Client: The target is a DUF2492 family protein from Vibrio: MSRSVHGHKVMDLLSESDKVFNKVEFLKEMAITFGEDAAFHTCSEKELSAEGLIDLLLNKGKFIESENGLTMAANSRCDH

The starting nanobody, numbered sequentially like the target, is: QVQLQESGGGLVQPGGSLRLSCAASGRIDDNYAWSWFRQAPGKEREFVAVAFWKTGRTFYADSVQGRFTVSRDDAKNTVYLQMNSLKPEDTAVYYCAIEKVGLQPRGDSYWGQGTQVTVSS

Predicted starting complex, target first:
């Protein structure tokens, strides 16, 4: 759908940033970048909220959360 | 062209309160996020809080959650940062910034000049 943002773009946002974000800061960055009303999808999930997508990526091991913030895990691109 | 002016900084004792203001000159539509950042001497600038003008949604850094509150006055084109229970580690220059929401790949921000907050006994 034209309003849905693929998880790749969200991963790009994290990996291409010079800044380190915790989860709250990254939710804020997603809202600024994609708009507050954006919905998200992956190869396997549709109609995710921003929080839902981050939680999914954390659960699948695509994102890693530490005391220093969120980072990308190795091989974290969509597994088409 | 938009210009931002912060005000309300000063010297306050630990446990005290301050209210910062950020006023914009010129016409700004409702599709901006209004953020507060701060920078202590010798440290990197850090995010404090943001308010989305259209929806009123806010986000706060963990270090200020529960102590700081962002609000707005539509008629004055002004955002406020209410800072309660201030601690010495809140000492910094506080900056207001705005950024248009939903632009890709744009991320330009407009910044004010900053206002000094000092928390010391």
């Amino acid at each position: 759908m034209s309003r849905s943002v693929h998880g790749h773009k969200v991963m790009d946002l994290l990996s291409e940033s010079d800044k380190v974000f915790n989860k709250v800061e990254f939710l804020k960055e997603m809202a600024i970048t994609f708009g507050e009303d954006a919905a998200f999808h992956t190869c396997s999930e549709k109609e995710l909220s921003a929080e839902g997508l981050i939680d999914l990526l954390l659960n699948k091991g695509k994102f890693i959360e530490s005391e220093n913030g969120l980072t990308m895990a190795a091989n974290s691109r969509c597994d088409h | 062209q938009v210009q931002l002016q912060e005000s309300g900084g000063g010297l306050v004792q630990p446990g005290g309160s301050l209210r910062l203001s950020c006023a914009a000159s010129g016409r700004i539509d409702d599709n901006y996020a209004w953020s507060w950042f701060r920078q202590a001497p010798g440290k990197e600038r850090e995010f404090v809080a943001v308010a989305f003008w259209k929806t009123g949604r806010t986000f706060y850094a963990d270090s200020v959650q529960g102590r700081f509150t962002v609000s707005r006055d539509d008629a004055k084109n002004t955002v406020y940062l209410q800072m309660n229970s201030l601690k010495p580690e809140d000492t910094a220059v506080y900056y207001c910034a705005i950024e248009k929401v939903g632009l890709q790949p744009r991320g330009d921000s407009y910044w004010g000049q900053g206002t000094q907050v000092t928390v010391s006994s």

Consultant: Every structure and binding outcome here comes from computation, and none is measured.

Client: In the first trial, the binder edits are threonine 55 to arginine and phenylalanine 59 to glutamine. Would this variant be preferred over the starting design?

Consultant: No, the start is predicted to bind better and remains the current lead. In CDR2, Arg55 gains a salt bridge to target Asp37 but loses threonine's hydrogen bond to Glu36. Gln59 hydrogen-bonds to the target's Lys28 backbone but gives up Val24 and Leu27. The new polar contacts apparently fail to repay those losses.

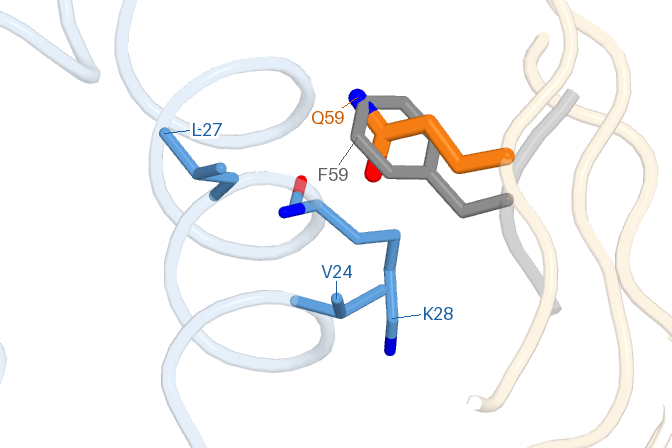
Phenylalanine 59 to glutamine, with the old side chain gray, the new one orange, and target Val24, Leu27 and Lys28 blue. Each close-up shows one of several predicted models, with close polar atoms joined by dashes; the text counts only contacts that most of the models share.

Client: Are arginine 57 to methionine and leucine 103 to glutamine a predicted improvement on the current lead?

Consultant: No, roughly equal, so neither is kept. Met57 in CDR2 rests against target Glu36, which arginine only grazed. In CDR3, glutamine skims target Ile32 and Thr33 just as leucine did, suggesting position 103 is peripheral.

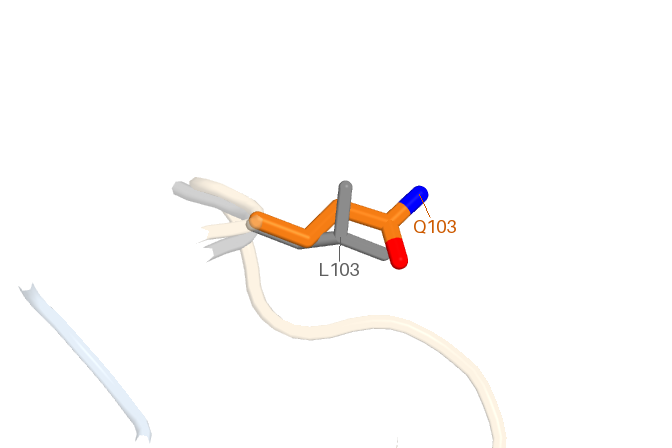
Leucine 103 to glutamine, with no target residue near enough to draw.

Client: Is binding preserved, improved or reduced following alanine 33 to valine and lysine 100 to arginine?

Consultant: Reduced, in the prediction. Position 33 in CDR1 switches from target Ile32 to Lys28, while position 100 in CDR3 still only brushes Ile32. The binder's Phe52 also leaves Ile32, and its Phe47 and Phe59 leave Lys28. Valine's extra bulk may shift the fit, though the edits are not separated.

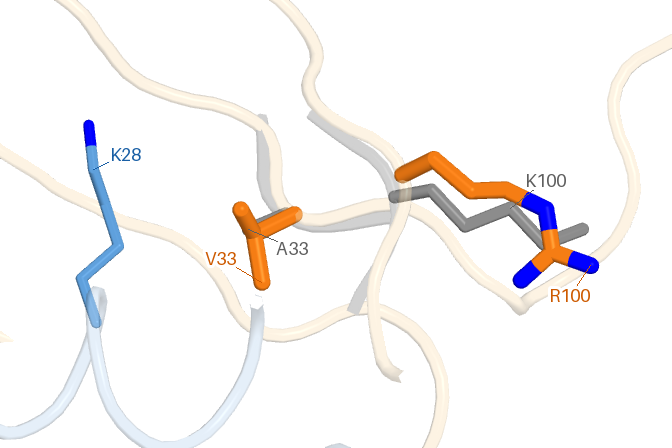
Alanine 33 to valine and lysine 100 to arginine near target Lys28, with the old binder laid onto the new pose.

Client: Would phenylalanine 52 to tyrosine with phenylalanine 59 to valine be a gain or a loss?

Consultant: A large predicted loss. In the current lead, Phe52 in CDR2 lies against target Ala31, Ile32 and Glu36, and Phe59 covers Val24, Leu27 and Lys28. The variant has no reliable pose, so I cannot tell whether the added hydroxyl or the missing ring matters more.

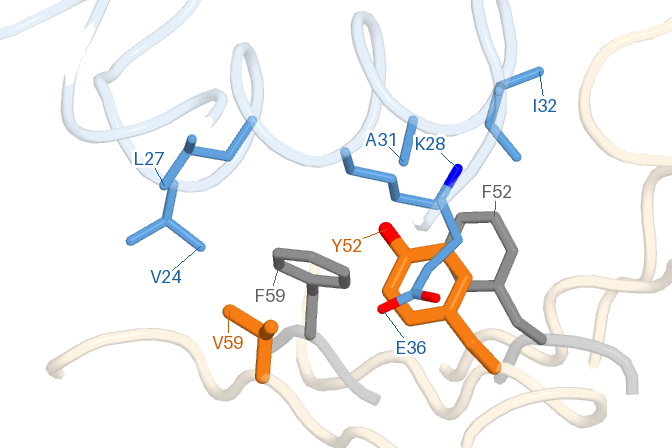
Phenylalanine 52 to tyrosine and phenylalanine 59 to valine, with target Val24, Leu27, Lys28, Ala31, Ile32 and Glu36.

Client: Do phenylalanine 52 to arginine and leucine 103 to phenylalanine raise affinity?

Consultant: No, predicted affinity falls sharply, and the placement becomes uncertain. Leu103 had little contact to lose. I suspect position 52 more, because a charged, flexible arginine is a poor substitute for a ring against nonpolar target Ala31 and Ile32.

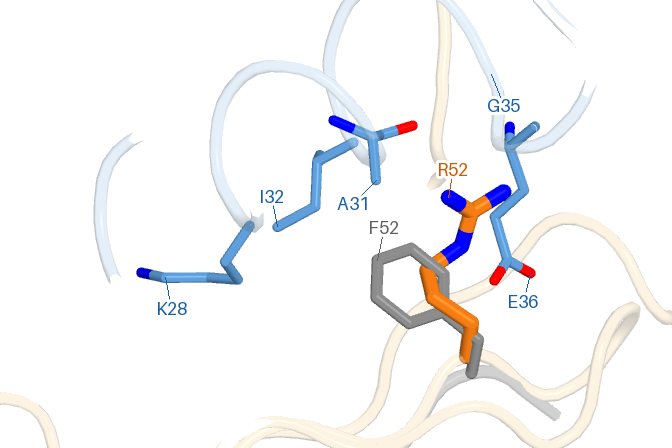
Phenylalanine 52 to arginine, laid onto the earlier pose near target Ala31, Ile32 and Glu36.

Client: Should lysine 100 to tyrosine be considered a gain-of-binding variant?

Consultant: No, it is predicted to lose a great deal of binding, with no dependable pose. Lys100 hardly reaches target Ile32, so its contacts do not explain this. A bulky ring might disturb the shape of CDR3.

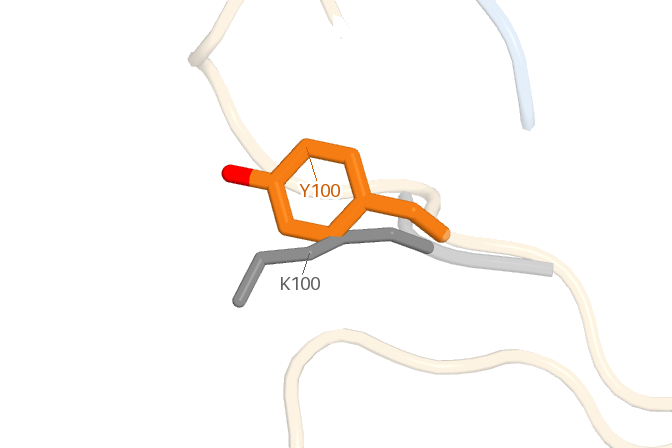
Lysine 100 to tyrosine, laid onto the earlier pose, with no target residue close enough to show.

Client: Would a variant with valine 50 to proline and glycine 102 to serine be preferred over the current lead?

Consultant: No, the current lead is expected to bind far better, and the variant cannot be placed reliably. Val50 in CDR2 leans on target Lys28, and Gly102 in CDR3 shares a backbone-to-backbone hydrogen bond with target Ile32. Proline restricts the backbone and serine is less flexible than glycine, so either could upset the fit.

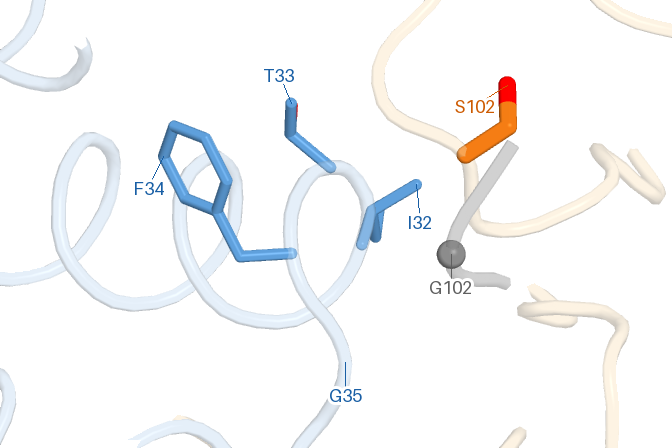
Glycine 102 to serine, laid onto the earlier pose beside target Ile32, Thr33, Phe34 and Gly35.

Client: Are phenylalanine 52 to glycine and phenylalanine 59 to tryptophan predicted to improve on the current lead?

Consultant: No, a long step backward, without a trustworthy pose. Glycine removes the side chain that met target Ala31, Ile32 and Glu36, while tryptophan needs more room beside Val24, Leu27 and Lys28. Both a gap and crowding are plausible.

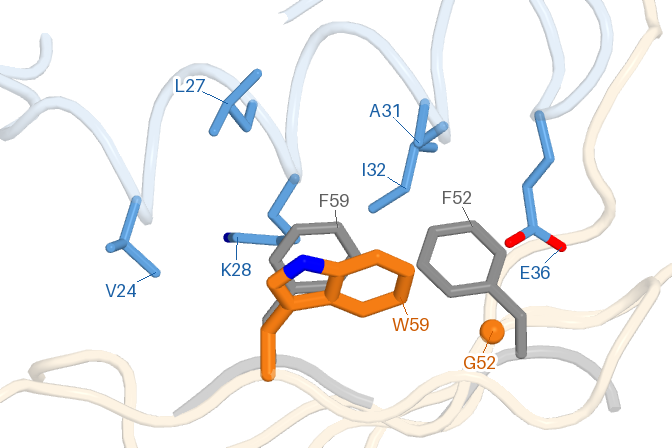
Phenylalanine 52 to glycine and phenylalanine 59 to tryptophan, laid onto the earlier pose by target Val24, Leu27, Lys28, Ala31, Ile32 and Glu36.

Client: What happens to binding following arginine 57 to aspartate and phenylalanine 59 to isoleucine?

Consultant: It improves in the prediction, and this pair becomes the current lead. The contacts do not show why. Position 57 trades a glancing touch on target Glu36 for a negative charge near the likewise negative Asp37. Ile59 keeps target Lys28 but lets go of Val24 and Leu27.

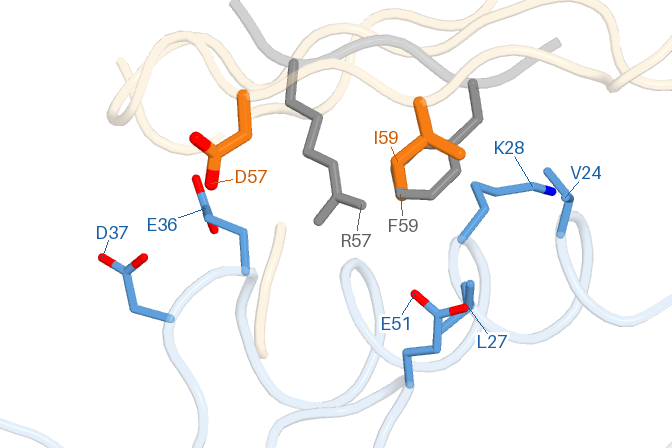
Arginine 57 to aspartate and phenylalanine 59 to isoleucine, with target Val24, Leu27, Lys28, Glu36 and Asp37.

Client: Would phenylalanine 52 to leucine be a gain or a loss?

Consultant: A heavy predicted loss. Leucine retains target Ala31 and Glu36 but no longer reaches Ile32, and new backbone hydrogen bonds from the binder's Lys54 and Thr55 to Glu36 do not compensate. This lone edit suggests that being hydrophobic is not enough here: the ring's shape and reach seem to matter.

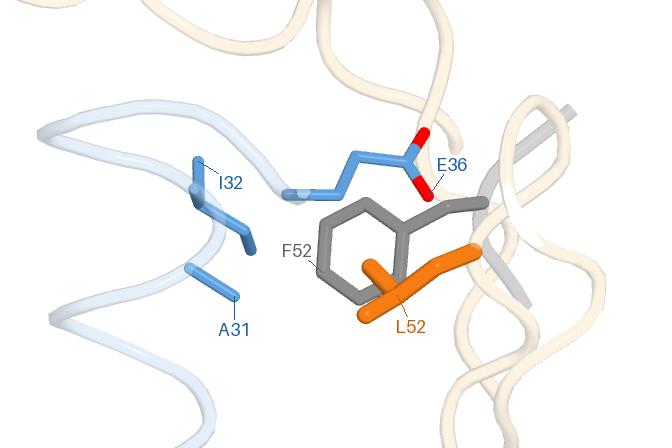
Phenylalanine 52 to leucine beside target Ala31, Ile32 and Glu36.

Client: Do aspartate 57 to asparagine and valine 101 to tyrosine increase affinity?

Consultant: No, computed affinity drops steeply. Asn57 removes the like charge near target Asp37 and hydrogen-bonds to Glu36, which looks helpful. Tyr101 in CDR3 sits against target Ile32, as valine did. The contacts leave the drop unexplained, though tyrosine's bulk is a possible cause.

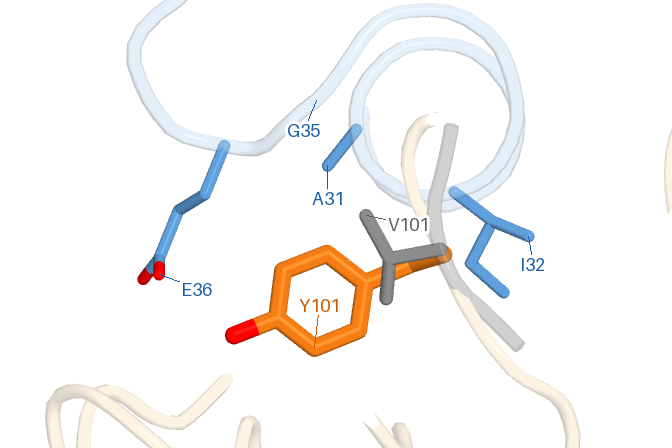
Valine 101 to tyrosine near target Ala31, Ile32, Gly35 and Glu36.

Client: Should leucine 103 to valine with arginine 106 to tyrosine count as a gain of binding?

Consultant: No, it loses much of its predicted binding. In the current lead, Arg106 in CDR3 forms a salt bridge with target Glu29, lies along Ile32 and Thr33, and hydrogen-bonds to Thr33. Tyrosine holds none of these, and binder Gln104 also loses target Phe34. Position 103 only skims Thr33 either way, making the arginine's removal the likelier cause.

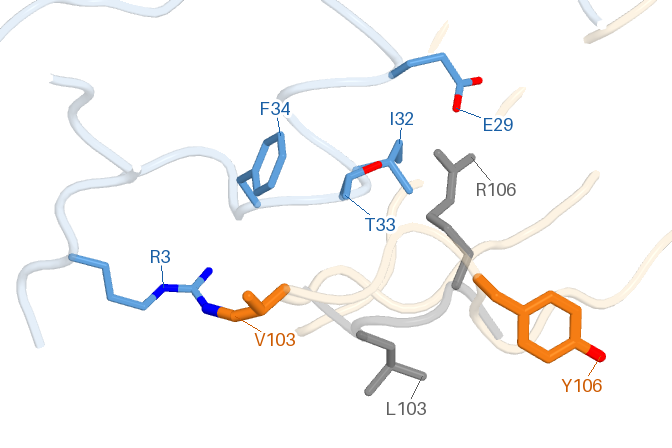
Leucine 103 to valine and arginine 106 to tyrosine, with target Glu29, Ile32, Thr33 and Phe34.

Client: Would glutamine 104 to tyrosine with aspartate 108 to proline be preferred for engaging the target?

Consultant: No, the current lead is predicted to bind much better. Gln104 rests on target Phe34, whereas tyrosine merely brushes Thr33. Position 108 has no lasting target contact before or after, but proline could reshape CDR3, so either edit may contribute.

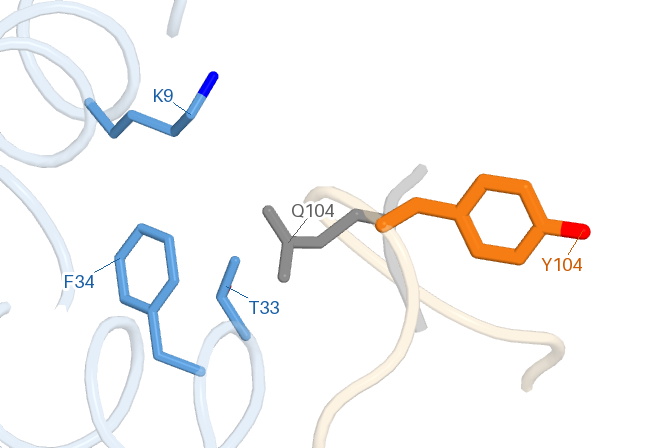
Glutamine 104 to tyrosine near target Lys9, Thr33 and Phe34.

Client: Is the variant with phenylalanine 52 to leucine and glycine 102 to glutamine a predicted improvement?

Consultant: No, a major step backward. Leu52 alone already loses target Ile32, and Gly102 supplies a backbone hydrogen bond to that same residue. With both changed, no reliable pose emerges, perhaps because two holds on Ile32 are disturbed together.

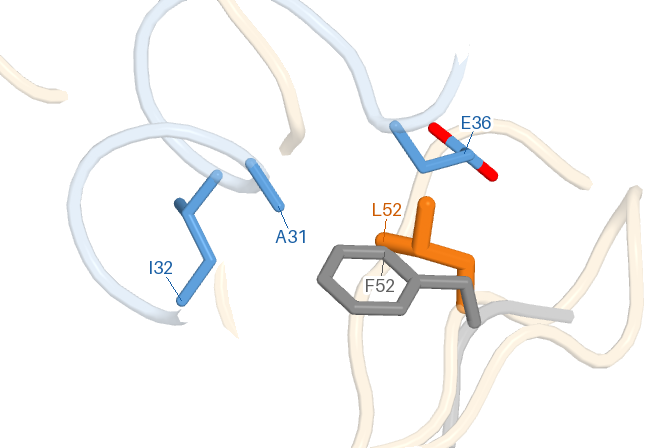
Phenylalanine 52 to leucine, laid onto the earlier pose by target Ala31, Ile32 and Glu36.

Client: Is binding preserved, improved or reduced following isoleucine 59 to phenylalanine?

Consultant: Greatly reduced, by prediction. The restored ring regains target Val24 and Leu27 alongside Lys28, while the binder's framework Phe47 loses target Glu25. With Asp57 present, isoleucine is clearly favored despite touching less. It may let the neighboring framework settle better, and it probably drove the earlier paired gain.

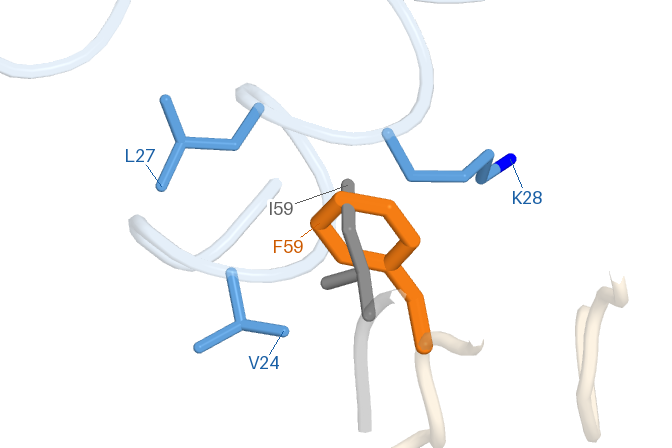
Isoleucine 59 to phenylalanine beside target Val24, Leu27 and Lys28.

Client: Would glutamate 99 to leucine be a gain or a loss?

Consultant: A large computed loss, leaving the pose uncertain. Glu99 in CDR3 lies against target Ile32, so leucine might seem a natural partner. That contact does not explain the result; glutamate's charge or shape may help organize the loop.

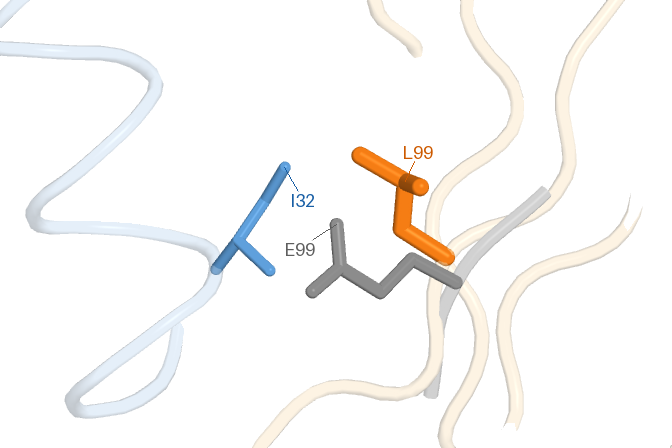
Glutamate 99 to leucine, laid onto the earlier pose next to target Ile32.

Client: Is aspartate 57 to lysine a gain-of-affinity edit?

Consultant: Yes, predicted affinity improves, and this becomes the current lead. The like charge near target Asp37 disappears, and lysine lies along Glu36 and hydrogen-bonds to its backbone. A positive charge plausibly suits this acidic loop, though fit probably matters too, since the original arginine scarcely touched it.

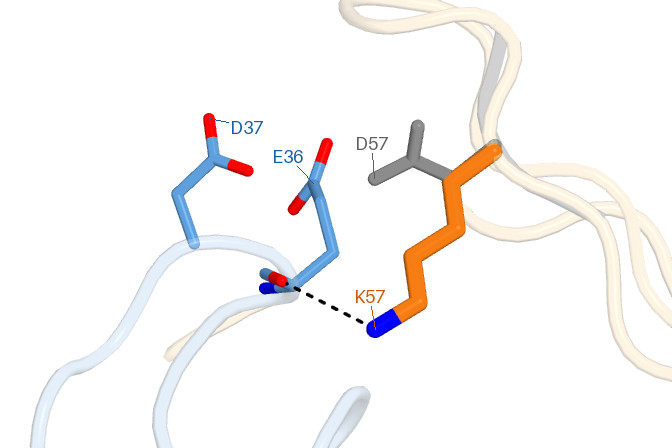
Aspartate 57 to lysine beside target Glu36 and Asp37.

Client: Should valine 101 to alanine with glycine 102 to leucine be considered a gain of binding?

Consultant: No, the predicted loss is large. Val101 now rests on target Gly35, and alanine gives that up, only grazing Ile32. Leu102 keeps the backbone hydrogen bond to Ile32, but binder Ala33 loses Ile32, Gln104 loses target Phe34, and Arg106 loses its hydrogen bond to target Thr33. Binder Glu99 gains a salt bridge to target Lys28 but nears the negative Glu29. The pair seems to unseat the loop.

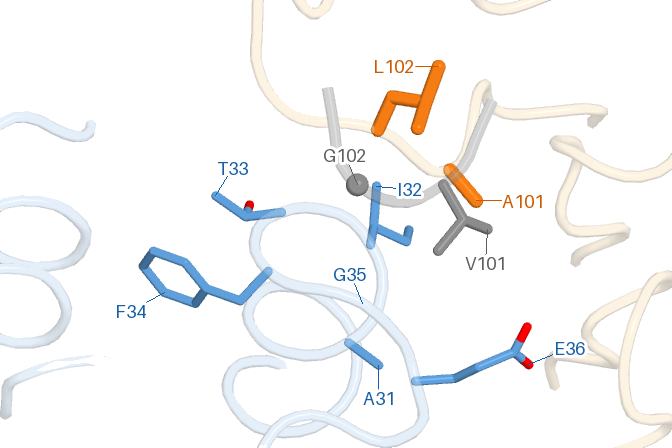
Valine 101 to alanine and glycine 102 to leucine, along target Ala31 through Glu36.

Client: Would arginine 106 to threonine be preferred over the current lead?

Consultant: No, the current lead is predicted to bind far better. Short, neutral threonine loses the salt bridge to target Glu29 and the contacts with Ile32 and Thr33. Binder Lys57 also loses its hydrogen bond to target Glu36. Since tyrosine makes no steady contact here either, arginine's reach and charge together appear important.

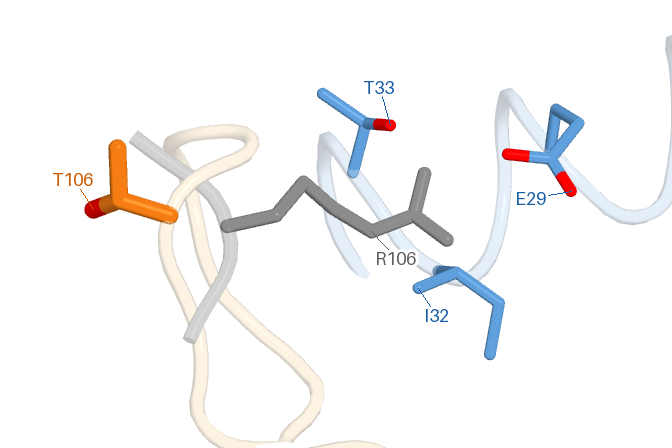
Arginine 106 to threonine near target Glu29, Ile32 and Thr33.

Client: Which design comes out best overall?

Consultant: The current lead, which carries arginine 57 to lysine and phenylalanine 59 to isoleucine relative to the start. It has better predicted binding and a confidently modelled interface: QVQLQESGGGLVQPGGSLRLSCAASGRIDDNYAWSWFRQAPGKEREFVAVAFWKTGKTIYADSVQGRFTVSRDDAKNTVYLQMNSLKPEDTAVYYCAIEKVGLQPRGDSYWGQGTQVTVSS

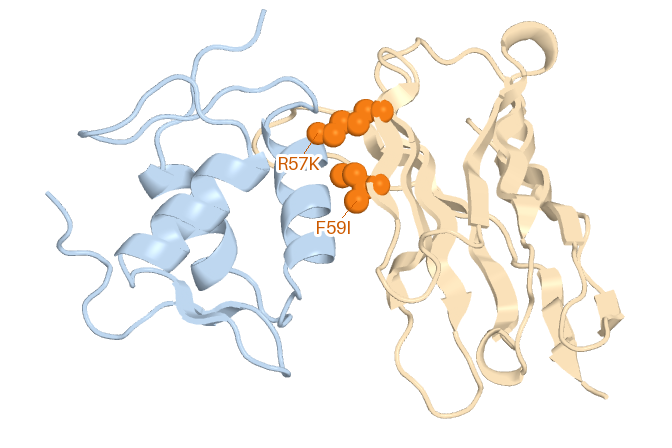
The final complex, target pale blue and binder pale orange, with side chains that differ from the start as orange spheres.

Client: What does this target want from a binder?

Consultant: The predictions favor a close fit around the target's helix from Glu25 to Phe34 and the acidic loop after it. Target Ile32 is central, met by the binder's small Ala33, aromatic Phe52, Glu99 and the backbone of Gly102. Long, positive Arg106 spans target Glu29, Ile32 and Thr33, while Gln104 and Val101 cover target Phe34 and Gly35.

At target Lys28, they favor the binder's nonpolar Phe47, Val50 and Ile59. At target Glu36, they favor hydrogen bonds from Thr55 and Lys57.

They argue against replacing Phe52, Glu99 or Arg106, or putting tyrosine at 100. Replacing Gly102 also looks risky, though that evidence comes only from paired edits. Above all, avoid judging an edit by added contacts alone: at binder position 59, the side chain that touches less is predicted to bind better.